Mutations in a minibinder against a DUF1934 protein

The target is a DUF1934 domain-containing protein from Bacillales.

Target sequence: MDSKTAGQTVQIRLHSSIQHPGQDKETHQIEALGRYVEKMGSSYLQYEEDQDGQKIQTTVKLGSDDALIMRSGAIKMRLPFSVGDDRQGEYRNNHVTFKLQVKTKVLRFIEEEMSGEFEVAYELYAEGSLLGTYELSITYSEGIK

Starting binder sequence: VTRVNRTRSGNGGYRVEERDPELAGVFRRVARENLEAAGIPATPEAVEELADVLVEAMYKLFS

In silico complex, binder last:
């Protein structure tokens, strides 16, 4: 059973919602090809993003109890999620290291053999000040449709 | 809404100080700490410039 360990190509549909203080809510939809990998009993999604001409590799450790979003490339970011258990995250670029408190409101992962759904809703804080409120919903499936 | 989005020479981004003074203070402290770690003099002007860049990056990159 090595196909999922070596990774599978998946179609990813991502919907995000962002609310920063004093700003209107923003929503984004992205469709991309990515990879689904199983490693040491955990499920991961990997895909690439382009942020203002800079390539960013995103890895999501999927889960219902714990989850993690990691980004690398032009920036580095680590956002750990656990409902009811605030976690410390980090954002870093060439000039700044920025520690974050991640307060997870919703965390849901439903996995089928050839597809899955992942949802996380969270708030980010820095030193007690709210930075914003975020929702991310990902569906993935093998094959193109 | 009277926010003067373009009264500063930089981009006309958000004025966190006007909406959340405590958060603006956080961005300034982060800016100062990172300038100092890089060996760059943390003058008030450098701190403000870097803090403004961090605010804009945060709004564009934390999604």
């Amino acid at each position: 059973m090595d196909s999922k360990t070596a990774g599978q190509t998946v179609q990813i549909r991502l919907h995000s919602s962002i609310q920063h203080p004093g700003q209107d809510k923003e929503t984004h939809q992205i469709e991309a090809l990515g990879r689904y990998v199983e490693k040491m009993g955990s499920s991961y999604l990997q895909y690439e993003e382009d942020q203002d001409g800079q390539k960013i590799q995103t890895t999501v450790k999927l889960g219902s109890d714990d989850a993690l979003i990691m980004r690398s490339g032009a920036i580095k970011m680590r956002l750990p999620f656990s409902v009811g258990d605030d976690r410390q995250g980090e954002y870093r670029n060439n000039h700044v290291t920025f520690k974050l408190q991640v307060k997870t409101k919703v965390l849901r992962f439903i996995e089928e053999e050839m597809s899955g759904e992942f949802e996380v809703a969270y708030e980010l804080y820095a030193e007690g000040s709210l930075l914003g409120t975020y929702e991310l919903s990902i569906t993935y499936s093998e094959g193109i449709k | 809404v009277t926010r003067v989005n373009r009264t500063r020479s930089g981009n006309g981004g958000y004025r966190v100080e006007e909406r959340d003074p405590e958060l603006a203070g956080v961005f300034r402290r982060v800016a100062r700490e990172n300038l100092e770690a890089a060996g760059i003099p943390a003058t008030p002007e450098a701190v403000e410039e870097l803090a403004d860049v961090l605010v804009e990056a945060m709004y564009k990159l934390f999604s």

Every structure and outcome here is a computed prediction, not a measurement.

The first step, Y59F, removes a hydroxyl from the binder's second helix. The starting design, our initial template, has no reliable pose, so the contacts of Y59 are unknown. Is the variant predicted to bind worse than the template?

Prediction: No, they're comparable. The pose remains uncertain, leaving no contacts to interpret, and Y59 stays.

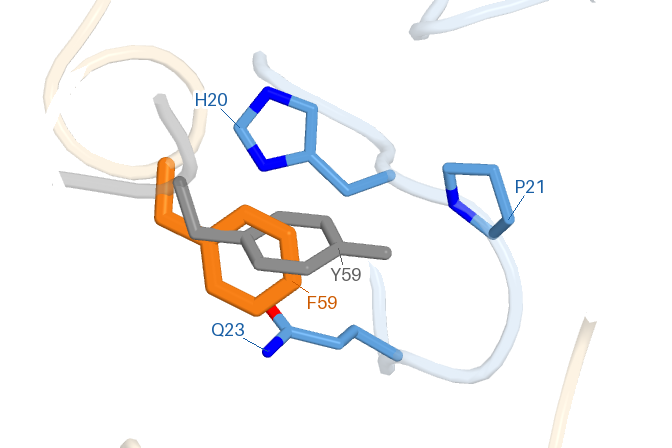
Y59F near target H20, P21 and Q23, with the old side chain gray, the new one orange and target residues blue. These views use one predicted model apiece and draw its polar contacts as dashes; the text follows the consensus of the predictions, so the two can differ.

L23V shortens a side chain in the first helix whose partners are likewise unknown. Would I regret ordering it, binding-wise?

Prediction: No, it improves binding, and L23V enters the template. The binder now has a defined pose, with V23 against target P21 and L131. The smaller valine may fit these nonpolar neighbors more easily than leucine.

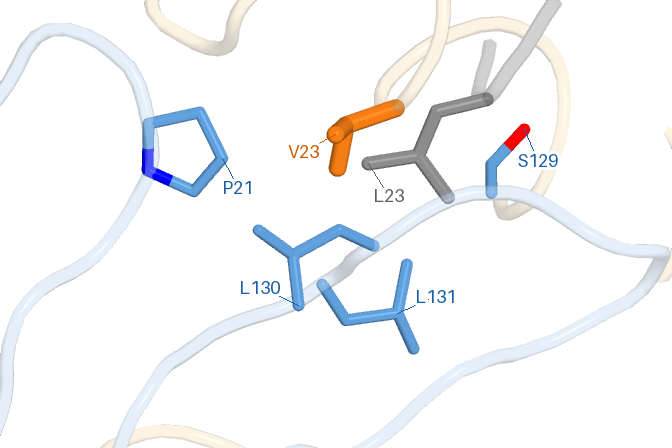
L23V with target P21, S129, L130 and L131.

T2Y puts an aromatic ring in the binder's opening loop, where T2 rests against target A32. Is it a help, a hindrance or neither?

Prediction: Neither, really, so T2 stays. The tyrosine lies against target L33, while binder R3 loses its backbone hydrogen bond with target E31. The changes may simply offset one another.

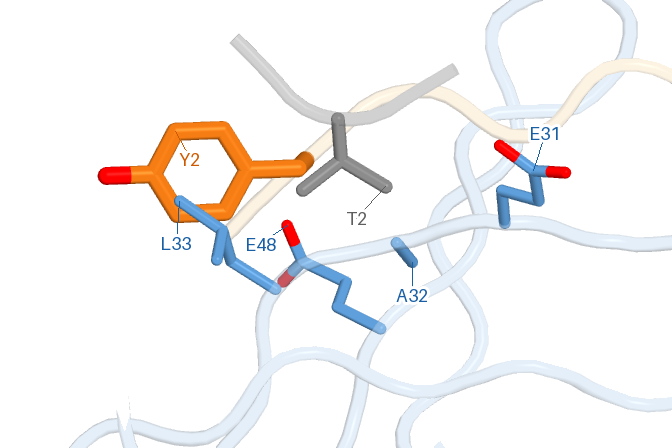
T2Y with target E31, A32, L33 and E48.

L61Q places a polar amide in the second helix, where L61 touches target I75, M77 and Y91. Does it reduce the modelled affinity?

Prediction: No, it leaves it about as is, and the template keeps L61. Glutamine retains only I75 of those partners. Binder F27 loses target L131, but binder E56 moves away from the like-charged target D52, which may compensate for the lost packing.

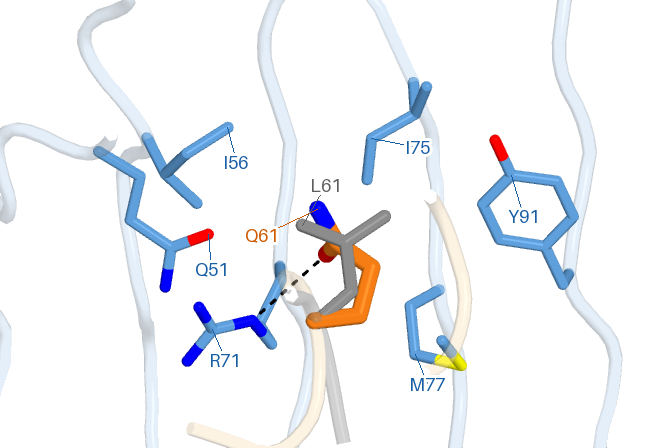
L61Q with target I75, M77 and Y91.

N5R adds a long, positive side chain to the opening loop, where N5 makes a backbone hydrogen bond with target Q29. Would it be a step backward?

Prediction: No, a large step forward, and N5R joins the template. R5 itself only grazes target Q29 and I30, which hardly explains the gain. Elsewhere, binder Y14, M58 and Y59 gain contacts with target E26, F98 and I18, respectively, so the benefit may come from how the whole binder settles.

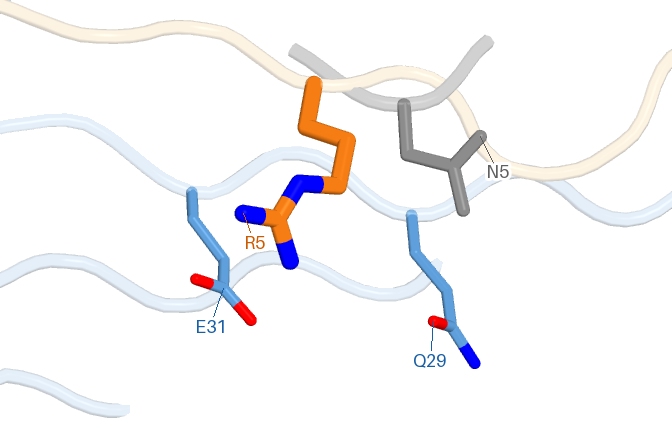
N5R with target Q29 and E31.

R8Y exchanges a loop arginine, in light contact with target T27, for a neutral ring. How does the variant compare with the template in predicted affinity?

Prediction: It falls far short, and R8 stays. Y8 finds no consistent partner. Binder R29 gains target E127, but binder Y14 loses target E26, and binder E18 and R19 lose their hydrogen bonds to target Q23. The mutation seems to unsettle the loop well beyond its own position.

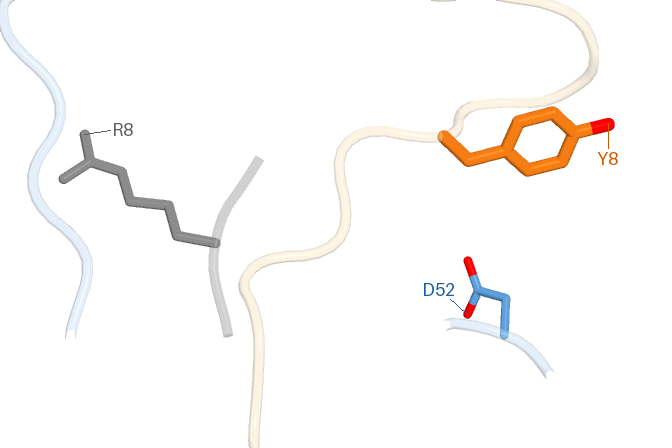
R8Y with target D52, the old binder overlaid on the new pose.

L61Y brings a ring to the second helix, where L61 touches target I75, M77 and Y91 and its backbone hydrogen-bonds to target R71. Is this variant expected to bind worse than the template?

Prediction: No, it's better, and L61Y is carried forward. Tyrosine keeps I75, Y91 and the R71 bond, gives up M77 and reaches target Q51 and I56. Binder M58 also gains target H20 and L131, and binder F62 gains target Y91. The ring probably spans more of this patch and helps seat the end of the helix.

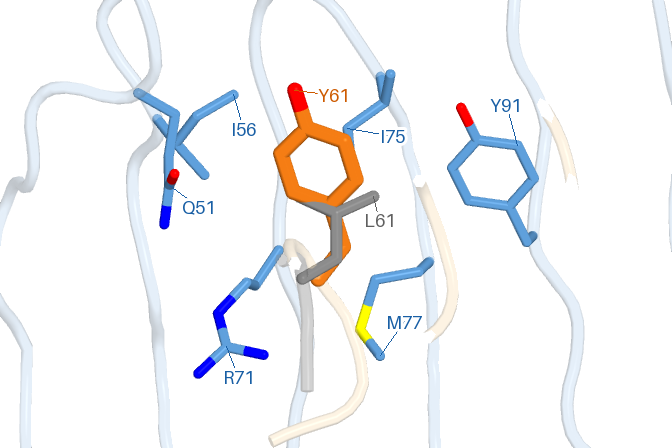
L61Y with target Q51, I56, R71, I75 and Y91.

R5N restores the original asparagine where R5 now just brushes target Q29. Is that something I'd regret ordering?

Prediction: Not really; binding is essentially unchanged, and the template keeps R5. N5 lightly touches target H28, and binder F62 loses target M77. The earlier advantage of arginine appears to depend on context, since it is no longer evident with Y61 present.

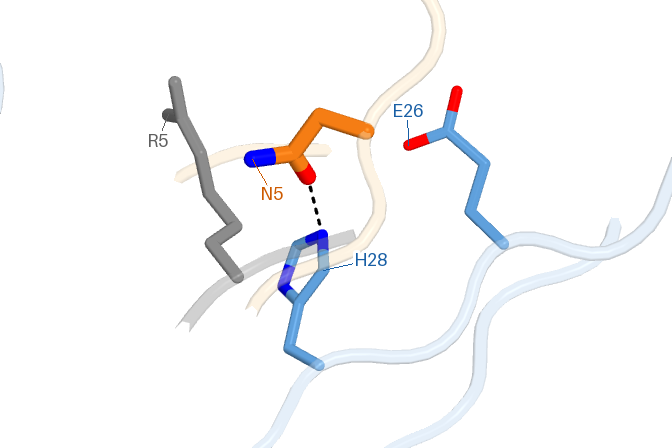
R5N with target E26 and H28, the old binder overlaid on the new pose.

L50S replaces a second-helix leucine that leans on target V96 with a small polar residue. What is your verdict: help, hindrance or neither?

Prediction: Neither, and L50 stays. Serine scarcely reaches V96, and binder L54 loses target Y91. Meanwhile, binder V1 and T2 gain hydrogen bonds to the backbone of target L33 and E48, and binder R6 meets target H28. These loop contacts may make up the difference.

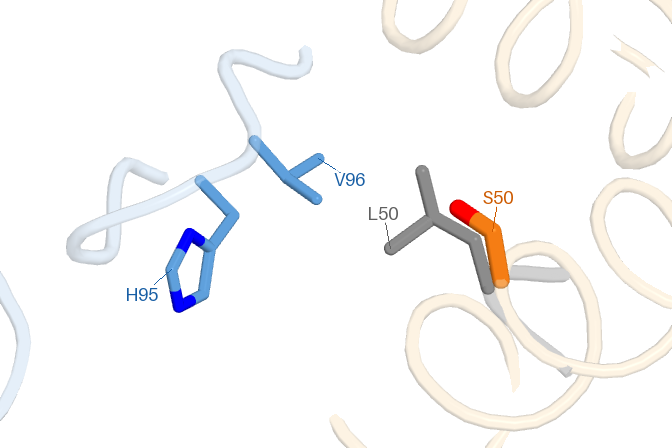
L50S with target H95 and V96.

F62Y adds a hydroxyl near the binder's C terminus. F62 nestles among target M77, L79, Y91, L100 and L124, with a backbone hydrogen bond to target Y122. Does the mutation reduce the computed affinity?

Prediction: Yes, sharply, so F62 stays. Tyrosine loses all those partners and rests on target Y134 instead. Binder V23 gains target L131, but binder Y14 and R19 lose hydrogen bonds to target E26 and Q23. A buried hydroxyl needs a bonding partner, and this largely hydrophobic pocket probably offers neither a suitable one nor the room.

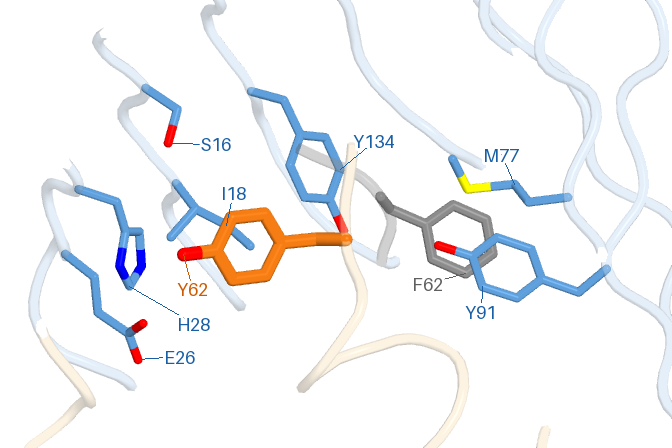
F62Y with target I18, M77, Y91 and Y134.

E18D shortens an acidic loop residue whose backbone hydrogen-bonds to target Q23. Would that set the binder back?

Prediction: No, it is more like standing still, and E18 stays. Aspartate keeps the bond, although binder K60 loses its backbone bond to target Q51. Side-chain length plausibly matters little when the main chain makes the contact.

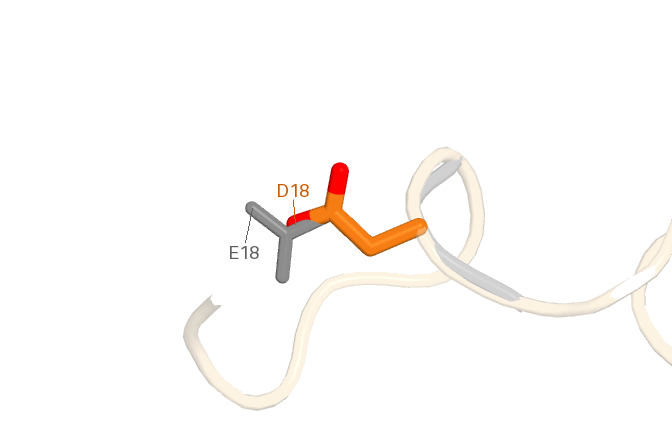
E18D, with no target residue close enough to be drawn.

V4L enlarges a loop residue that only skims target I30. How does its expected affinity compare with the template's?

Prediction: It matches closely, so V4 stays. L4 makes a backbone hydrogen bond with target Q29, and binder R3 and R8 gain salt bridges with target E49 and D24. Such pairings may add little in a flexible loop, where water competes for them.

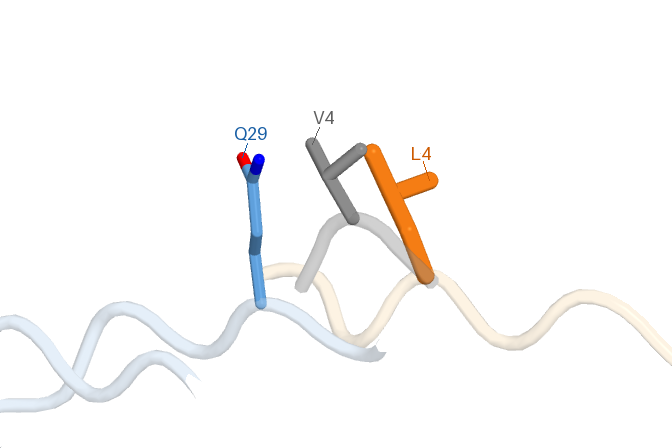
V4L with target Q29.

T2R introduces a positive charge where T2 now makes faint contact with target E31. Is the variant a worse binder in the model?

Prediction: No, they're comparable, and T2 remains. Arginine lies along target E48 and E49 and hydrogen-bonds to the E48 backbone. As tyrosine also makes little difference here, this loop position seems to contribute little.

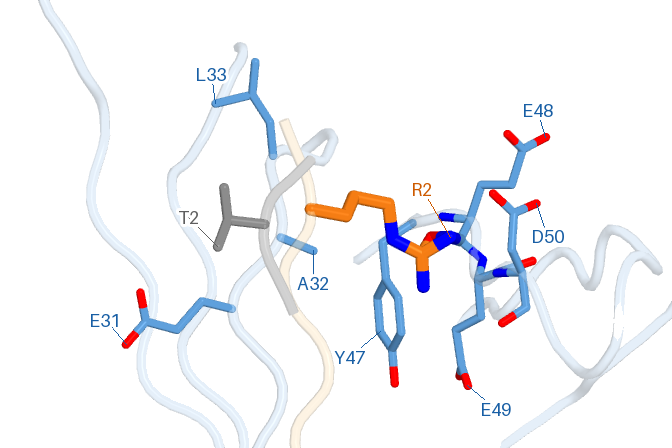
T2R with target E31, E48 and E49, the old binder overlaid on the new pose.

M58N puts a short amide in the second helix, where M58 contacts target H20, L100, L124 and L131. Would I be sorry to have ordered it?

Prediction: No, it improves binding, and M58N enters the template. Asparagine hydrogen-bonds to target H20 and Y134. Binder R19 and V23 gain target H20 and L131, respectively, and binder Y59 bonds to target Q23, while binder Y14 and E18 release target E26 and Q23. The amide likely suits the polar groups bordering this hydrophobic patch, though the wider rearrangement may also contribute.

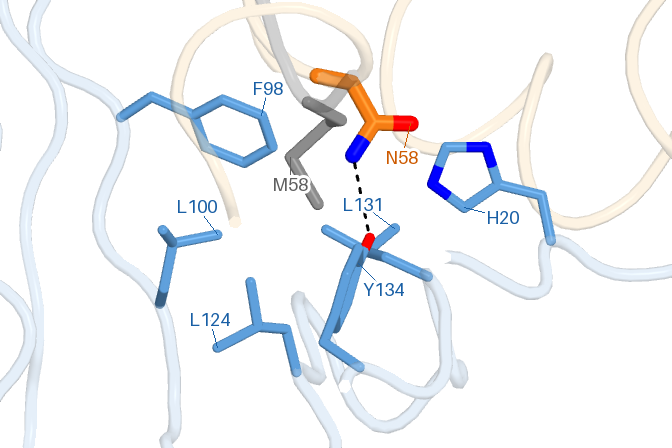
M58N with target H20, L100, L124, L131 and Y134.

V26L lengthens a first-helix side chain that sits against target A126. Does it help, hinder or do neither?

Prediction: It hinders binding, so V26 stays. Leucine keeps A126 and adds target E127 and L131. Binder F27 and F62 also reach L131, but binder V23 loses it. The extra bulk may disturb a snug fit, even though more residues touch.

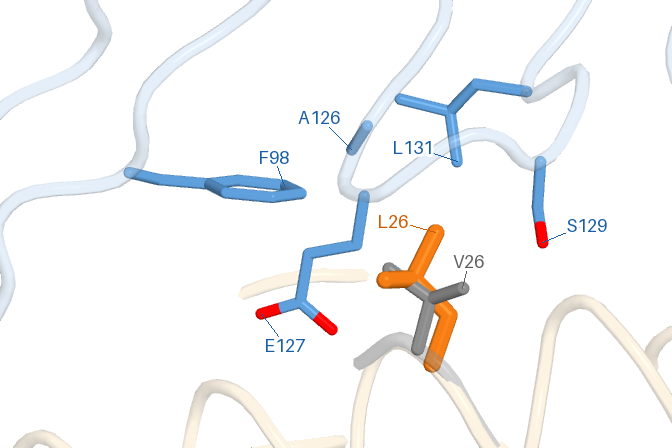
V26L with target A126, E127 and L131.

Y61L returns to leucine where Y61 touches target Q51, I56 and I75 and bonds through its backbone to target R71. Does this lower the predicted affinity?

Prediction: Yes, it does, and Y61 stays. Leucine keeps all of these except I56, and new contacts from binder V1 and R3 to target A32 and E49 do not compensate. Of the residues tried here, only tyrosine reaches I56, which may explain its advantage.

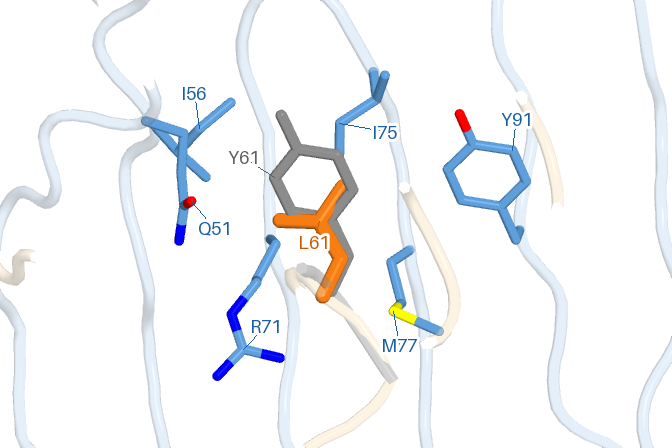
Y61L with target Q51, I56, R71 and I75.

V23Y sets a large ring in the first helix, where V23 meets target P21 and L131. Would it be a step backward?

Prediction: Yes, binding worsens greatly, and V23 stays. Tyrosine keeps both partners and even hydrogen-bonds to the L131 backbone, but binder R19, D20 and E22 lose target H20, P21 and S129, respectively. Binder V26 picks up S129, and binder R5 pairs with target E49 while nearing the like-charged target R71. Since valine also beats leucine here, the likely problem is bulk pushing the neighbors out of place.

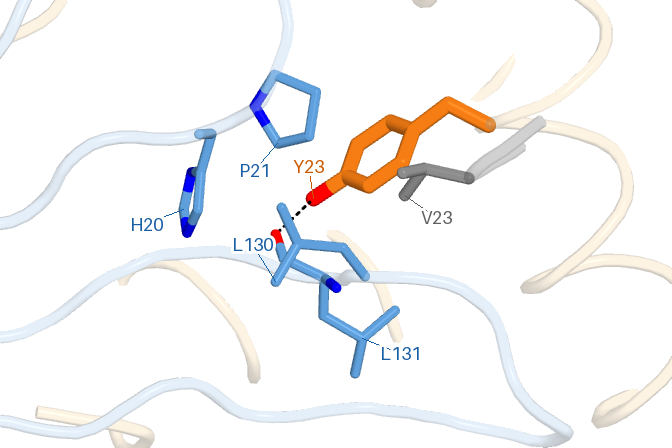
V23Y with target H20, P21, L130 and L131.

N34Q extends a first-helix amide by one carbon. N34 rests on target V96 and hydrogen-bonds to the backbone of target T97. How does the variant's modelled affinity compare with the template's?

Prediction: It falls short, so N34 stays. Glutamine keeps both contacts, and binder F27 gains target L131, but binder N58 loses its bond to target H20. Accommodating the longer side chain may shift the binder enough to break that bond.

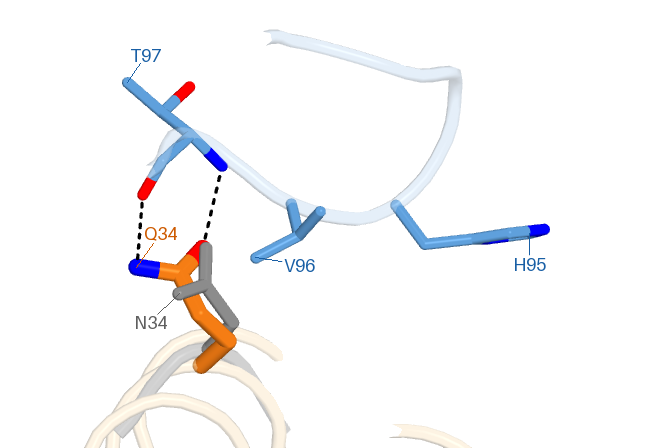
N34Q with target H95, V96 and T97.

Which design comes out best overall? It is the template carrying N5R, L23V, M58N and L61Y. It is predicted to bind far better than the start, with a confidently modelled interface.

Final binder sequence: VTRVRRTRSGNGGYRVEERDPEVAGVFRRVARENLEAAGIPATPEAVEELADVLVEANYKYFS

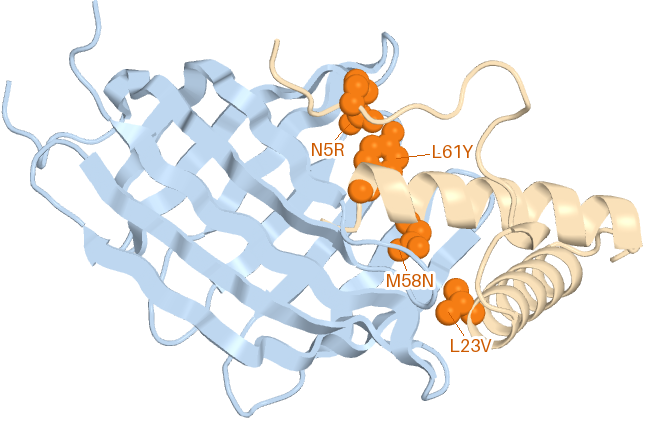
The final complex, with the target pale blue, the binder pale orange and side chains that differ from the start as orange spheres.

What does this target want from a binder? The predictions favor an aromatic anchor near the binder's C terminus: phenylalanine at 62, in the pocket around target M77, Y91, L100 and L124, and tyrosine at 61, reaching target I56. Nearby, they favor asparagine at 58, bonding to target H20 and Y134. In the first helix they prefer compact residues: valine at 23 against target P21 and L131, valine at 26 against target A126, and asparagine at 34 beside target V96 and T97.

In the binder's opening loop, they favor keeping R8, which ends up in a salt bridge with target E26, while R5 helps in one template and is dispensable in another. Binder positions 2, 4, 18 and 50 tolerate the mutations tried. The changes to avoid, by these predictions, are a hydroxyl on the ring at 62, tyrosine at 8, and larger side chains at 23, 26 or 34, which can keep their own contacts while costing others.